# Designing a minibinder for a Streptomyces replication-relaxation family protein

The target is a replication-relaxation family protein from Streptomyces, possibly a single domain of it: MPTRTSEVRLFELDNGTMSQARLAKEVWDYERYAGHRVWEGARGTIGETYPFWQRHRYTRSKTFPWLHVVLAGKAEHLLDNRLEALTAAVRGITIAVWANNLPRLMRGEPWYEMGVDDPDRRRARYPEAVGR

The starting minibinder, which serves as the first parent: DDDPGLRVTPTVERRIDANGEEKVVLEATVERDGVPVPVNPDNPDRVILQFPADTVVKGARAIESPDGDIFLHIIVADPNGDNPLVLPLPLN

Predicted starting complex, target first:
Amino acid sequence: MPTRTSEVRLFELDNGTMSQARLAKEVWDYERYAGHRVWEGARGTIGETYPFWQRHRYTRSKTFPWLHVVLAGKAEHLLDNRLEALTAAVRGITIAVWANNLPRLMRGEPWYEMGVDDPDRRRARYPEAVGR
Amino acid sequence: DDDPGLRVTPTVERRIDANGEEKVVLEATVERDGVPVPVNPDNPDRVILQFPADTVVKGARAIESPDGDIFLHIIVADPNGDNPLVLPLPLN
């Protein structure tokens, strides 16, 4: 039987133009969108609530698509600072958010999962060996 | 590209999402020796990548690292420079 599923990946690319506050807000806006639920049911029946994104946009996805945030357009040490600031600003996020700066990604370094307290654990969850 | 057994079949199109916003969508199937390479998490045979509307996709390639990890490299225009940006996405 042919598979009917598809793997959706979402990307935000910052080429050095967003403030740290705006970048964090964009990520939290994805969290708010992922949590938006809609009611479905026939008139006069008990319906159920369903995630809007699953019913209306990513209908073949079991989970909310992973968000990838790519930081570019600045010197690498500045991008590292921005990555650290993003990690702190999105602590507690529940959707899967992966981030890194572009120079590191181009060297084959893994994505960091945002919102967890242990940065080394982030690398172990994305399907890629930790870069050295 | 020195990965002769890997092939990518990309399509790039612009789509309007449910909110009326335009997005750039790359759909890709990656094959090794004519056999699709599974992508996580539910072992699908294709990947759909959605980018902001101002993204200019130049192409996509499949690269195998010396450790056997397979990456999809998405080549996009750099609005701030002459060299394209390469976005590596691990597939396995």
């Amino acid at each position: 039987m042919p598979t009917r599923t598809s793997e959706v990946r979402l990307f935000e690319l910052d080429n050095g133009t967003m403030s740290q506050a705006r970048l964090a807000k964009e990520v939290w806006d994805y969290e708010r969108y992922a949590g938006h639920r809609v009611w479905e049911g026939a008139r006069g029946t008990i319906g159920e609530t369903y995630p809007f994104w699953q019913r209306h946009r990513y209908t073949r996805s079991k989970t909310f698509p992973w968000l990838h945030v790519v930081l570019a357009g600045k010197a690498e040490h500045l991008l590292d600072n921005r990555l650290e600031a993003l990690t702190a600003a999105v602590r507690g996020i529940t959707i899967a958010v992966w981030a890194n700066n572009l120079p590191r990604l181009m060297r084959g370094e893994p994505w960091y999962e945002m919102g967890v307290d242990d940065p080394d654990r982030r690398r172990a969850r994305y399907p890629e060996a930790v870069g050295r | 590209d020195d990965d002769p057994g890997l092939r990518v079949t990309p399509t790039v199109e612009r789509r309007i999402d449910a909110n009326g916003e335009e997005k750039v969508v790359l759909e890709a199937t990656v094959e090794r020796d004519g056999v699709p390479v599974p992508v996580n998490p539910d072992n699908p045979d294709r990947v759909i990548l959605q980018f902001p509307a101002d993204t200019v996709v130049k192409g996509a390639r499949a690269i195998e690292s010396p450790d056997g990890d397979i990456f999809l490299h998405i080549i996009v225009a750099d609005p701030n420079g002459d060299n394209p940006l390469v976005l590596p996405l691990p597939l396995n």

All structures and effects on binding described here are computed, not measured in an experiment.

## D69E/L89G

What follows from a longer acid at binder position 69 and a glycine at 89? Predicted affinity falls, and no reliable bound structure emerges. In the parent, Asp69 has no lasting target contact, while Leu89, in strand 7, lies against target Arg9. Removing the leucine side chain is the likelier cause, though the replacements are not separated.

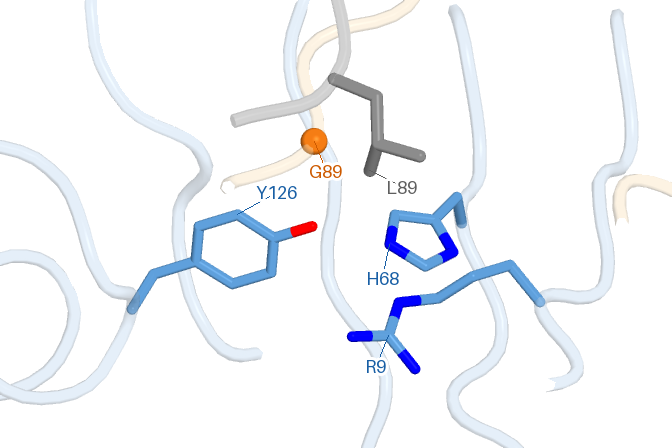
L89G overlaid on the parent's pose near Arg9, His68 and Tyr126, with the old side chain gray, the new one orange and target residues blue. These views use one predicted model apiece and draw its polar contacts as dashes; the text counts only contacts that most of the models share.

## Q50S/P90I

How does the binder fare with serine in strand 4 and isoleucine in strand 7? The calculation disfavors the pair and leaves its placement uncertain. The parent's Gln50 pairs its backbone with target Arg9 and Phe11, touches Leu10 and hydrogen-bonds to Tyr58, which serine may be too short to reach. Binder Pro90 rests on target Trp111, Tyr126 and Glu128, so either replacement could matter.

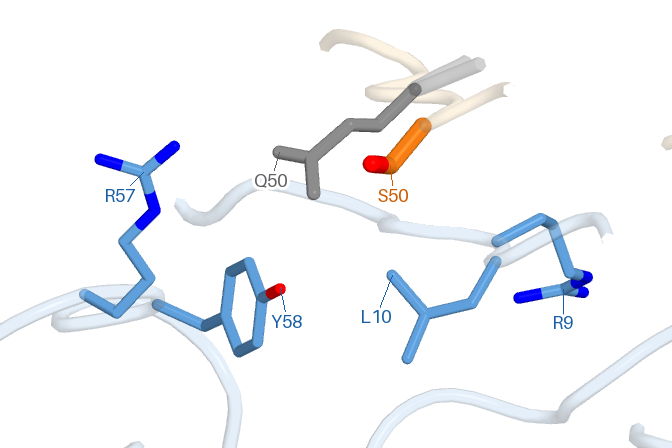
Q50S beside target Arg9, Leu10, Arg57 and Tyr58.

## V47G/L87N

What if two hydrophobic strand residues become glycine and asparagine? This variant ranks lower, without a dependable pose. In the parent, Val47 leans on target Glu7, and Leu87 grazes target Val70 and Leu102. Glycine may loosen the strand, and a polar amide probably suits those nonpolar neighbors poorly.

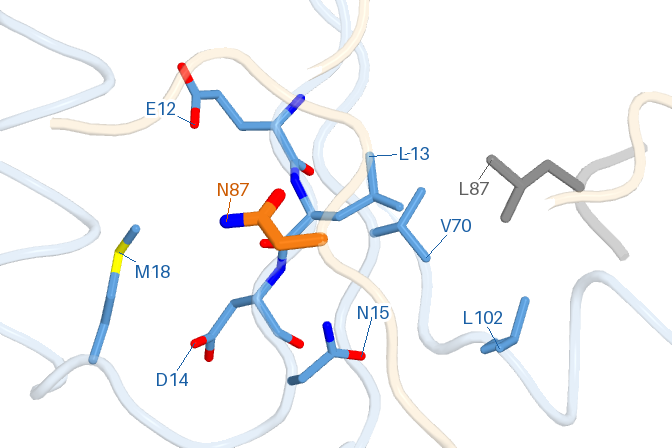
L87N overlaid on the parent's pose near target Leu13, Val70 and Leu102.

## P88V

What does valine do in place of this strand 7 proline? By the model, the variant is less likely to bind, and its position on the target is unresolved. Binder Pro88 sits against Leu105 in a target helix. Valine is also nonpolar, so the ring's shape or backbone restraint may be what counts.

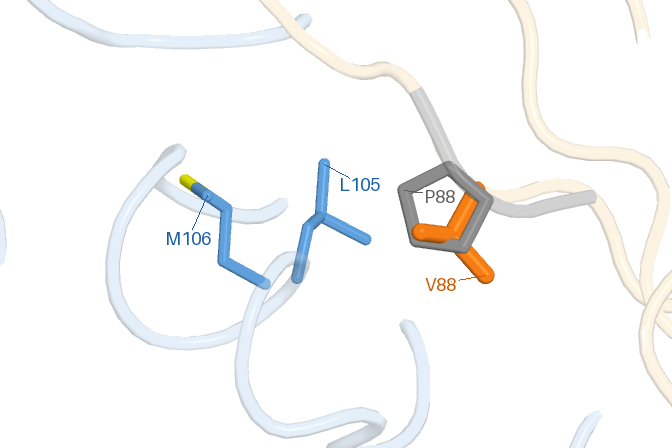
P88V beside target Leu105 and Met106.

## V76I

What comes of an extra carbon in strand 6? Predicted affinity rises, and V76I joins the parent. Like the valine, binder Ile76 only brushes target Leu13. Elsewhere, binder Leu87 settles against target Phe11 and Trp111, while binder Pro79 leaves target Asn15. The benefit therefore seems indirect, perhaps a better seating of neighboring strand 7.

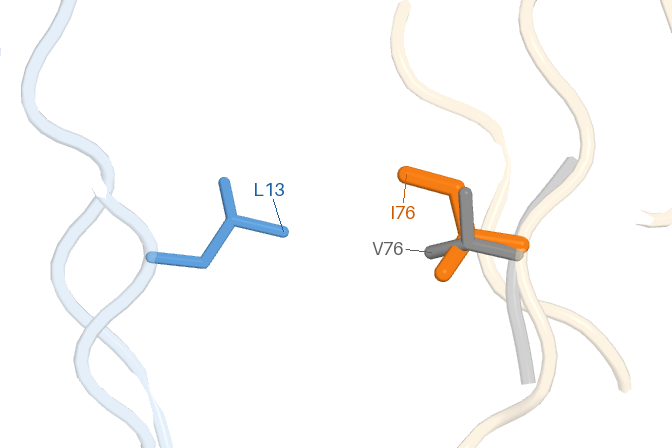
V76I beside target Leu13.

## A18V/N19H

How do larger side chains fare in this binder loop? The ranking hardly moves, so the parent stays. Ala18 touches target Tyr33, whereas Val18 touches target Arg57, apparently an even trade. Neither asparagine nor histidine at 19 holds a steady contact.

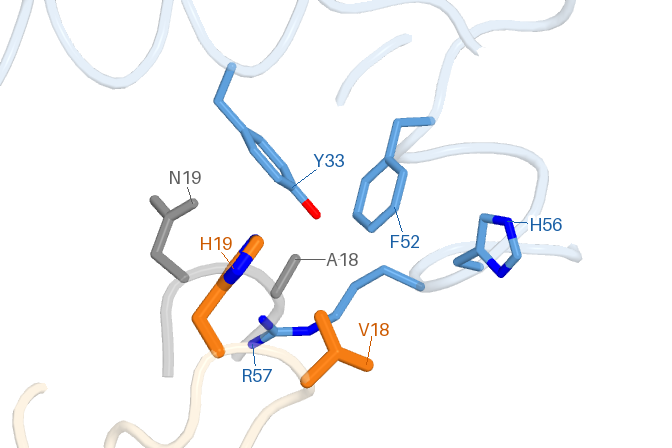
A18V/N19H near target Tyr33, Phe52, His56 and Arg57.

## P52Y/L87F

What is the effect of adding two aromatic rings? The variant is disfavored by the calculation, which finds no convincing complex. The parent's loop residue Pro52 lies on target Glu12 and Leu13, and its Leu87 on target Phe11 and Trp111. Either ring could crowd an existing fit, but there is no trustworthy structure to confirm this.

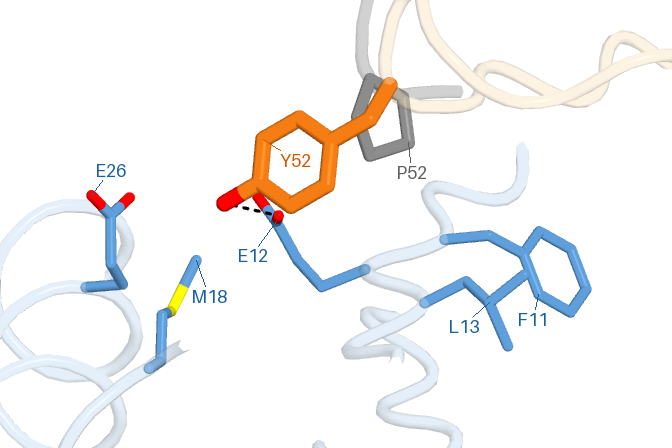
P52Y near target Phe11, Glu12 and Leu13.

## A18E/L85R

What happens with an acid at loop position 18 and a base in strand 7? Predicted affinity rises sharply, and both replacements carry forward. Where Ala18 simply touched target Tyr33, Glu18 hydrogen-bonds to it and forms a salt bridge with target Arg57. A carboxylate can accept hydrogen bonds and pair with a positive charge, which the valine tried earlier cannot.

Binder Arg85 keeps the leucine's contact with target Leu102 and adds Met106, plausibly through its long hydrocarbon stem. Binder Pro88 also reaches Met106 and Leu89 reaches Trp111, although strand 4 loses some contact with target Ser6 and Glu7. How the two replacements share the gain is unknown.

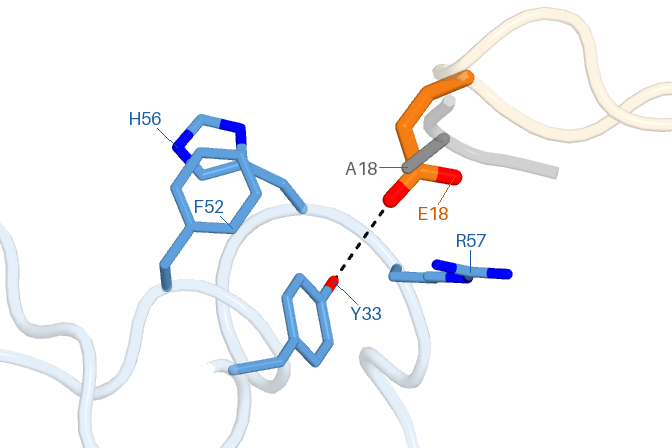
A18E near target Tyr33, Phe52, His56 and Arg57, with the parent overlaid on the new pose.

## P90M

How does a flexible methionine compare with proline here? It ranks lower. Binder Pro90 lies on target Trp111, Tyr126 and Pro127, and its backbone hydrogen-bonds to Arg9. Met90 keeps only Pro127, and binder Leu89 slips off Trp111. Strand 4 regains contacts with target Ser6 and Glu7, but these apparently cannot offset the looser end of strand 7.

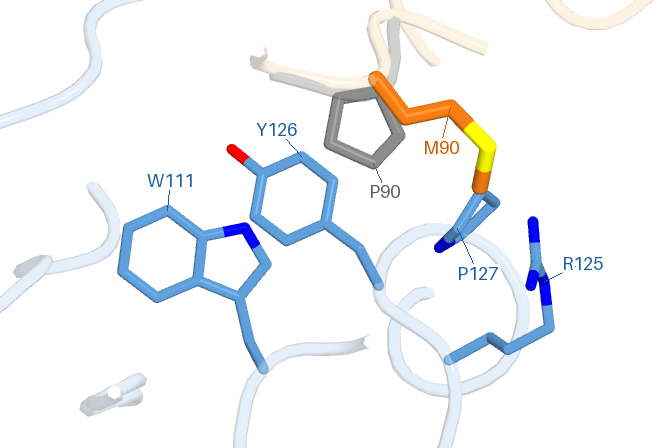
P90M beside target Trp111, Arg125, Tyr126 and Pro127.

## D17Q/N40P

What results from a neutral amide in strand 2 and a proline in a loop? The model finds this variant more likely to bind, and it becomes the parent. Binder Gln17 still lies against target Arg57 but gives up the aspartate's salt bridge, while Glu18 keeps its own.

Binder Asn40 had no steady partner, whereas Pro40 rests on target Trp66 and makes a backbone hydrogen bond to Arg9, as binder Pro90 loses its bond to that residue. The neighboring Val39 and Pro41 now meet target Glu7, and Pro41 also meets Thr63. Proline may hold the loop in a shape that fits, though its contribution is not isolated.

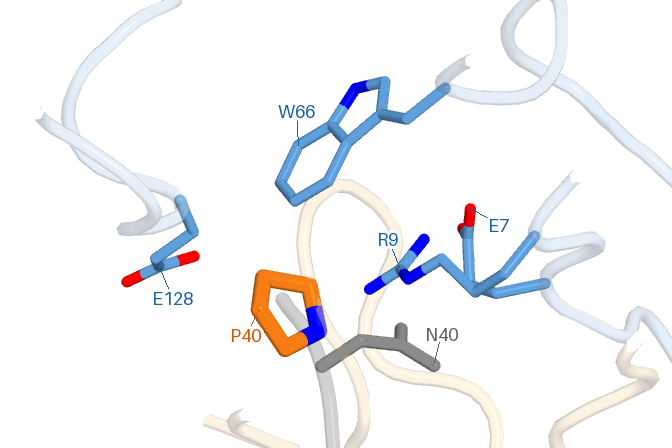
N40P beside target Glu7, Arg9, Trp66 and Glu128.

## P41K/L89A

What about lysine in the same loop, with alanine in strand 7? Predicted affinity falls steeply. Binder Pro41 nestles against target Glu7, Thr63 and Trp66, but Lys41 finds no stable partner, and the loop loses backbone hydrogen bonds to Glu7 and Arg9. Binder Leu89 touches target Phe11, His68, Trp111 and Tyr126, whereas Ala89 just skims Phe11. Both patches weaken, so both may contribute.

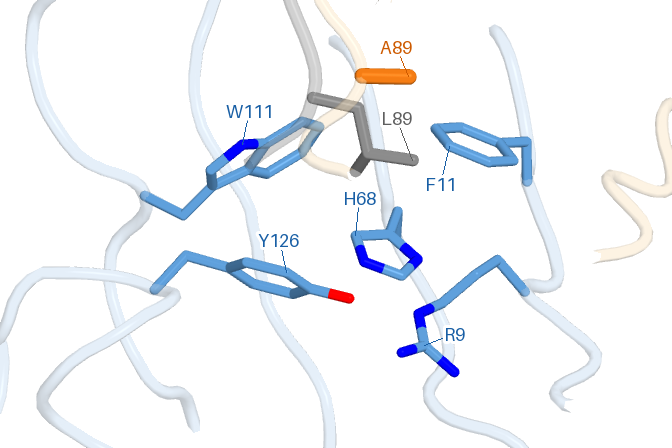
L89A among target Arg9, Phe11, His68, Trp111 and Tyr126.

## P41R/P88V

How does the binder respond when these two prolines become arginine and valine? It ranks far lower, with no credible pose. The parent's Pro41 fits against target Glu7, Thr63 and Trp66, and its Pro88 against Leu105. P88V was already disfavored alone in an earlier parent, so the arginine's share is uncertain.

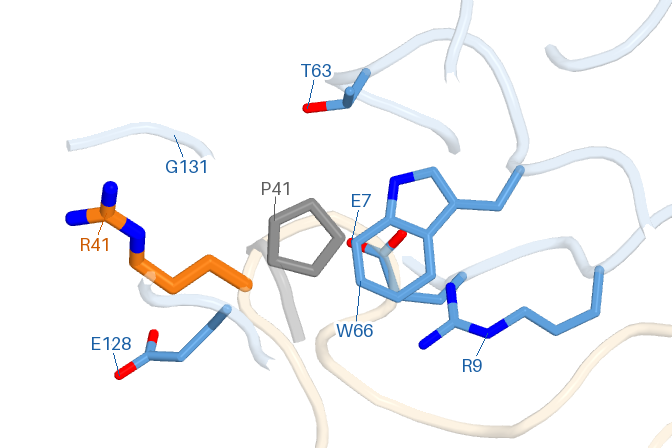
P41R overlaid on the parent's pose near target Glu7, Thr63 and Trp66.

## P90L

What does leucine do at position 90? Predicted affinity is essentially unchanged, and proline stays. Binder Leu90 keeps target Tyr126 and lets go of Trp111. Methionine, in an earlier parent, lost both rings and the bond to Arg9. Retaining Tyr126, or no longer depending on that bond, may explain the difference.

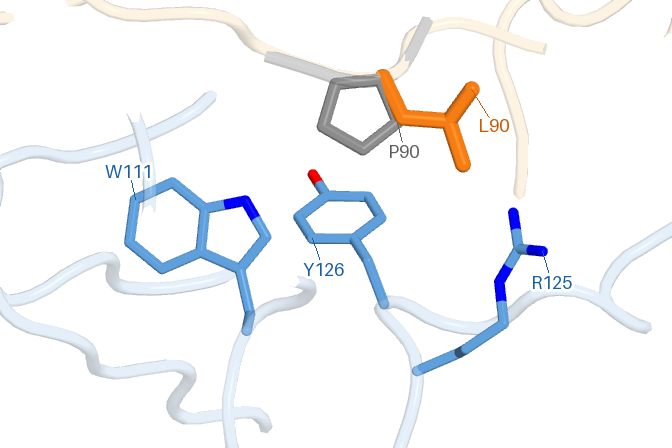
P90L beside target Trp111, Arg125 and Tyr126.

## Q50R/N92E

What follows from arginine in strand 4 and glutamate at the binder's last position? The calculation strongly disfavors the variant, and the pose shifts. Binder Gln50 pairs its backbone with target Arg9 and Phe11, but Arg50 pairs with Phe11 and Leu13, so the strands are aligned differently. It touches target Glu12 and hydrogen-bonds to Tyr30, yet sits near the like charge of Arg57.

Binder Glu18 also loses its hydrogen bond to Tyr33 and its contact with His56. Glu92 merely grazes target Pro127, where Asn92 had no lasting contact, making the arginine the more plausible cause.

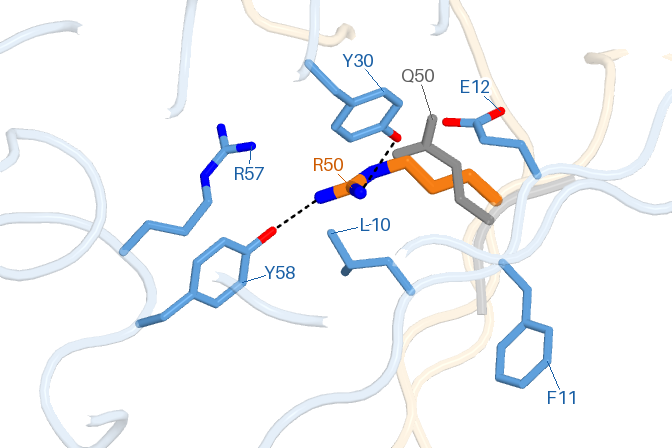
Q50R near target Phe11, Glu12, Tyr30 and Arg57, with the parent overlaid on the new pose.

## R46L

What is the effect of an uncharged leucine at this strand 4 position? By the model, binding becomes less likely. The replacement removes a positive charge near target Arg4, keeps the contacts with Ser6 and Glu7, and extends backbone pairing to Thr5. However, binder Val39 and Asp42 lose contacts with target Glu7, and binder Glu18 leaves His56. These losses may outweigh the local gains, but the contacts give no clear explanation.

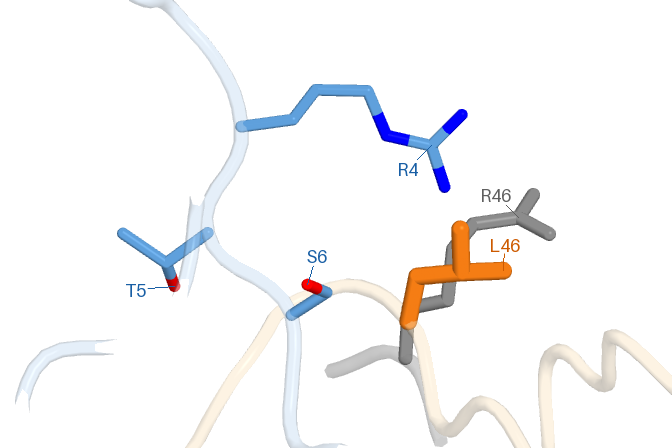
R46L beside target Arg4, Thr5 and Ser6.

## I48V/L87F

How does a smaller side chain in strand 4 combine with a larger one in strand 7? The variant ranks much lower. Binder Val48 preserves the backbone pairing and the contact with target Val8 but loses Ser6. Phe87 touches the same target residues as Leu87 (Phe11, Val70, Leu105 and Trp111), while binder Leu89 loses Trp111.

New polar contacts, including a salt bridge from binder Lys23 to target Glu12, do not rescue it. Crowding by the ring would fit both variants carrying L87F, but neither isolates it, and the contacts hardly account for so large a drop.

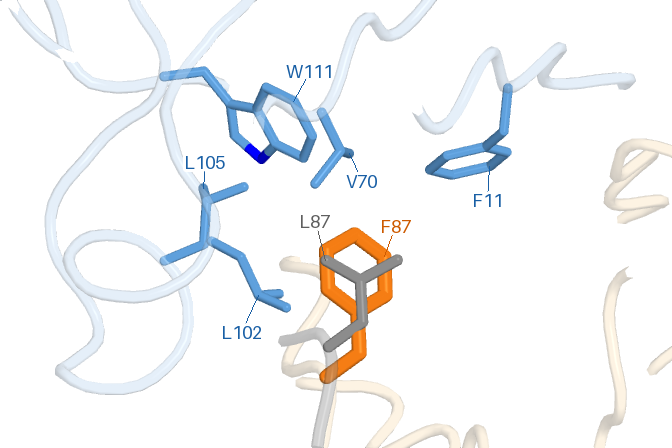
L87F among target Phe11, Val70, Leu102, Leu105 and Trp111.

## D42S/L49I

What comes of serine in the loop and a leucine isomer in strand 4? The calculation shows no real preference, so the parent is kept. Binder Ser42 replaces the aspartate's charge repulsion with a hydrogen bond to target Glu7, but gives up hydrogen bonds to Thr63. Binder Ile49 keeps target Phe11 and loses Arg9. Elsewhere, binder Pro52 gains target Leu13 while Leu87 and Leu89 leave Trp111. Gains and losses appear to cancel.

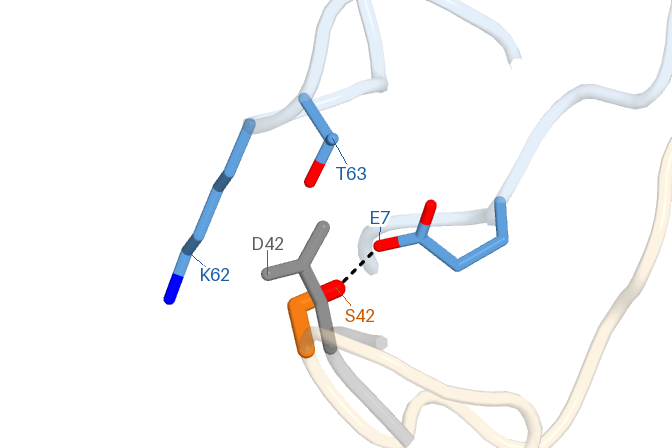
D42S beside target Glu7, Lys62 and Thr63.

## What this target wants from a binder

The best design carries D17Q/A18E/N40P/V76I/L85R. It ranks far above the start, and its interface is predicted with confidence.

Its sequence: DDDPGLRVTPTVERRIQENGEEKVVLEATVERDGVPVPVPPDNPDRVILQFPADTVVKGARAIESPDGDIFLHIIIADPNGDNPRVLPLPLN

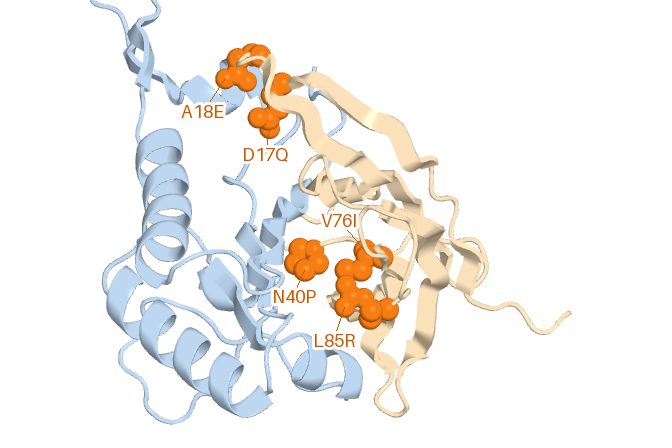
The final complex, with the target pale blue, the binder pale orange and side chains that differ from the start as orange spheres.

The predictions favor a binder strand paired with target Glu7 through Phe11, using the backbones of Arg46, Ile48 and Gln50, with nonpolar Leu49 and Phe51 covering target Phe11. Beside it, binder Leu87, Pro88 and Leu89 supply medium-sized nonpolar side chains to the patch around target Phe11, Leu105, Trp111 and Tyr126. Binder position 90 accepts proline or leucine, and isoleucine at 76 seems to help indirectly.

Around this core, the favored design places an acid at 18 facing target Tyr33 and Arg57, a long side chain at 85 against target Met106, and prolines at 40 and 41 against target Trp66. These preferences come from paired replacements, so individual credit remains uncertain.

The calculations argue against valine at binder position 88, methionine at 90 and leucine at 46, each tested alone. With less certainty, they also disfavor shrinking 47, 48 or 89, polar or aromatic residues at 87, tyrosine at 52, long basic side chains at 41, and serine or arginine at 50.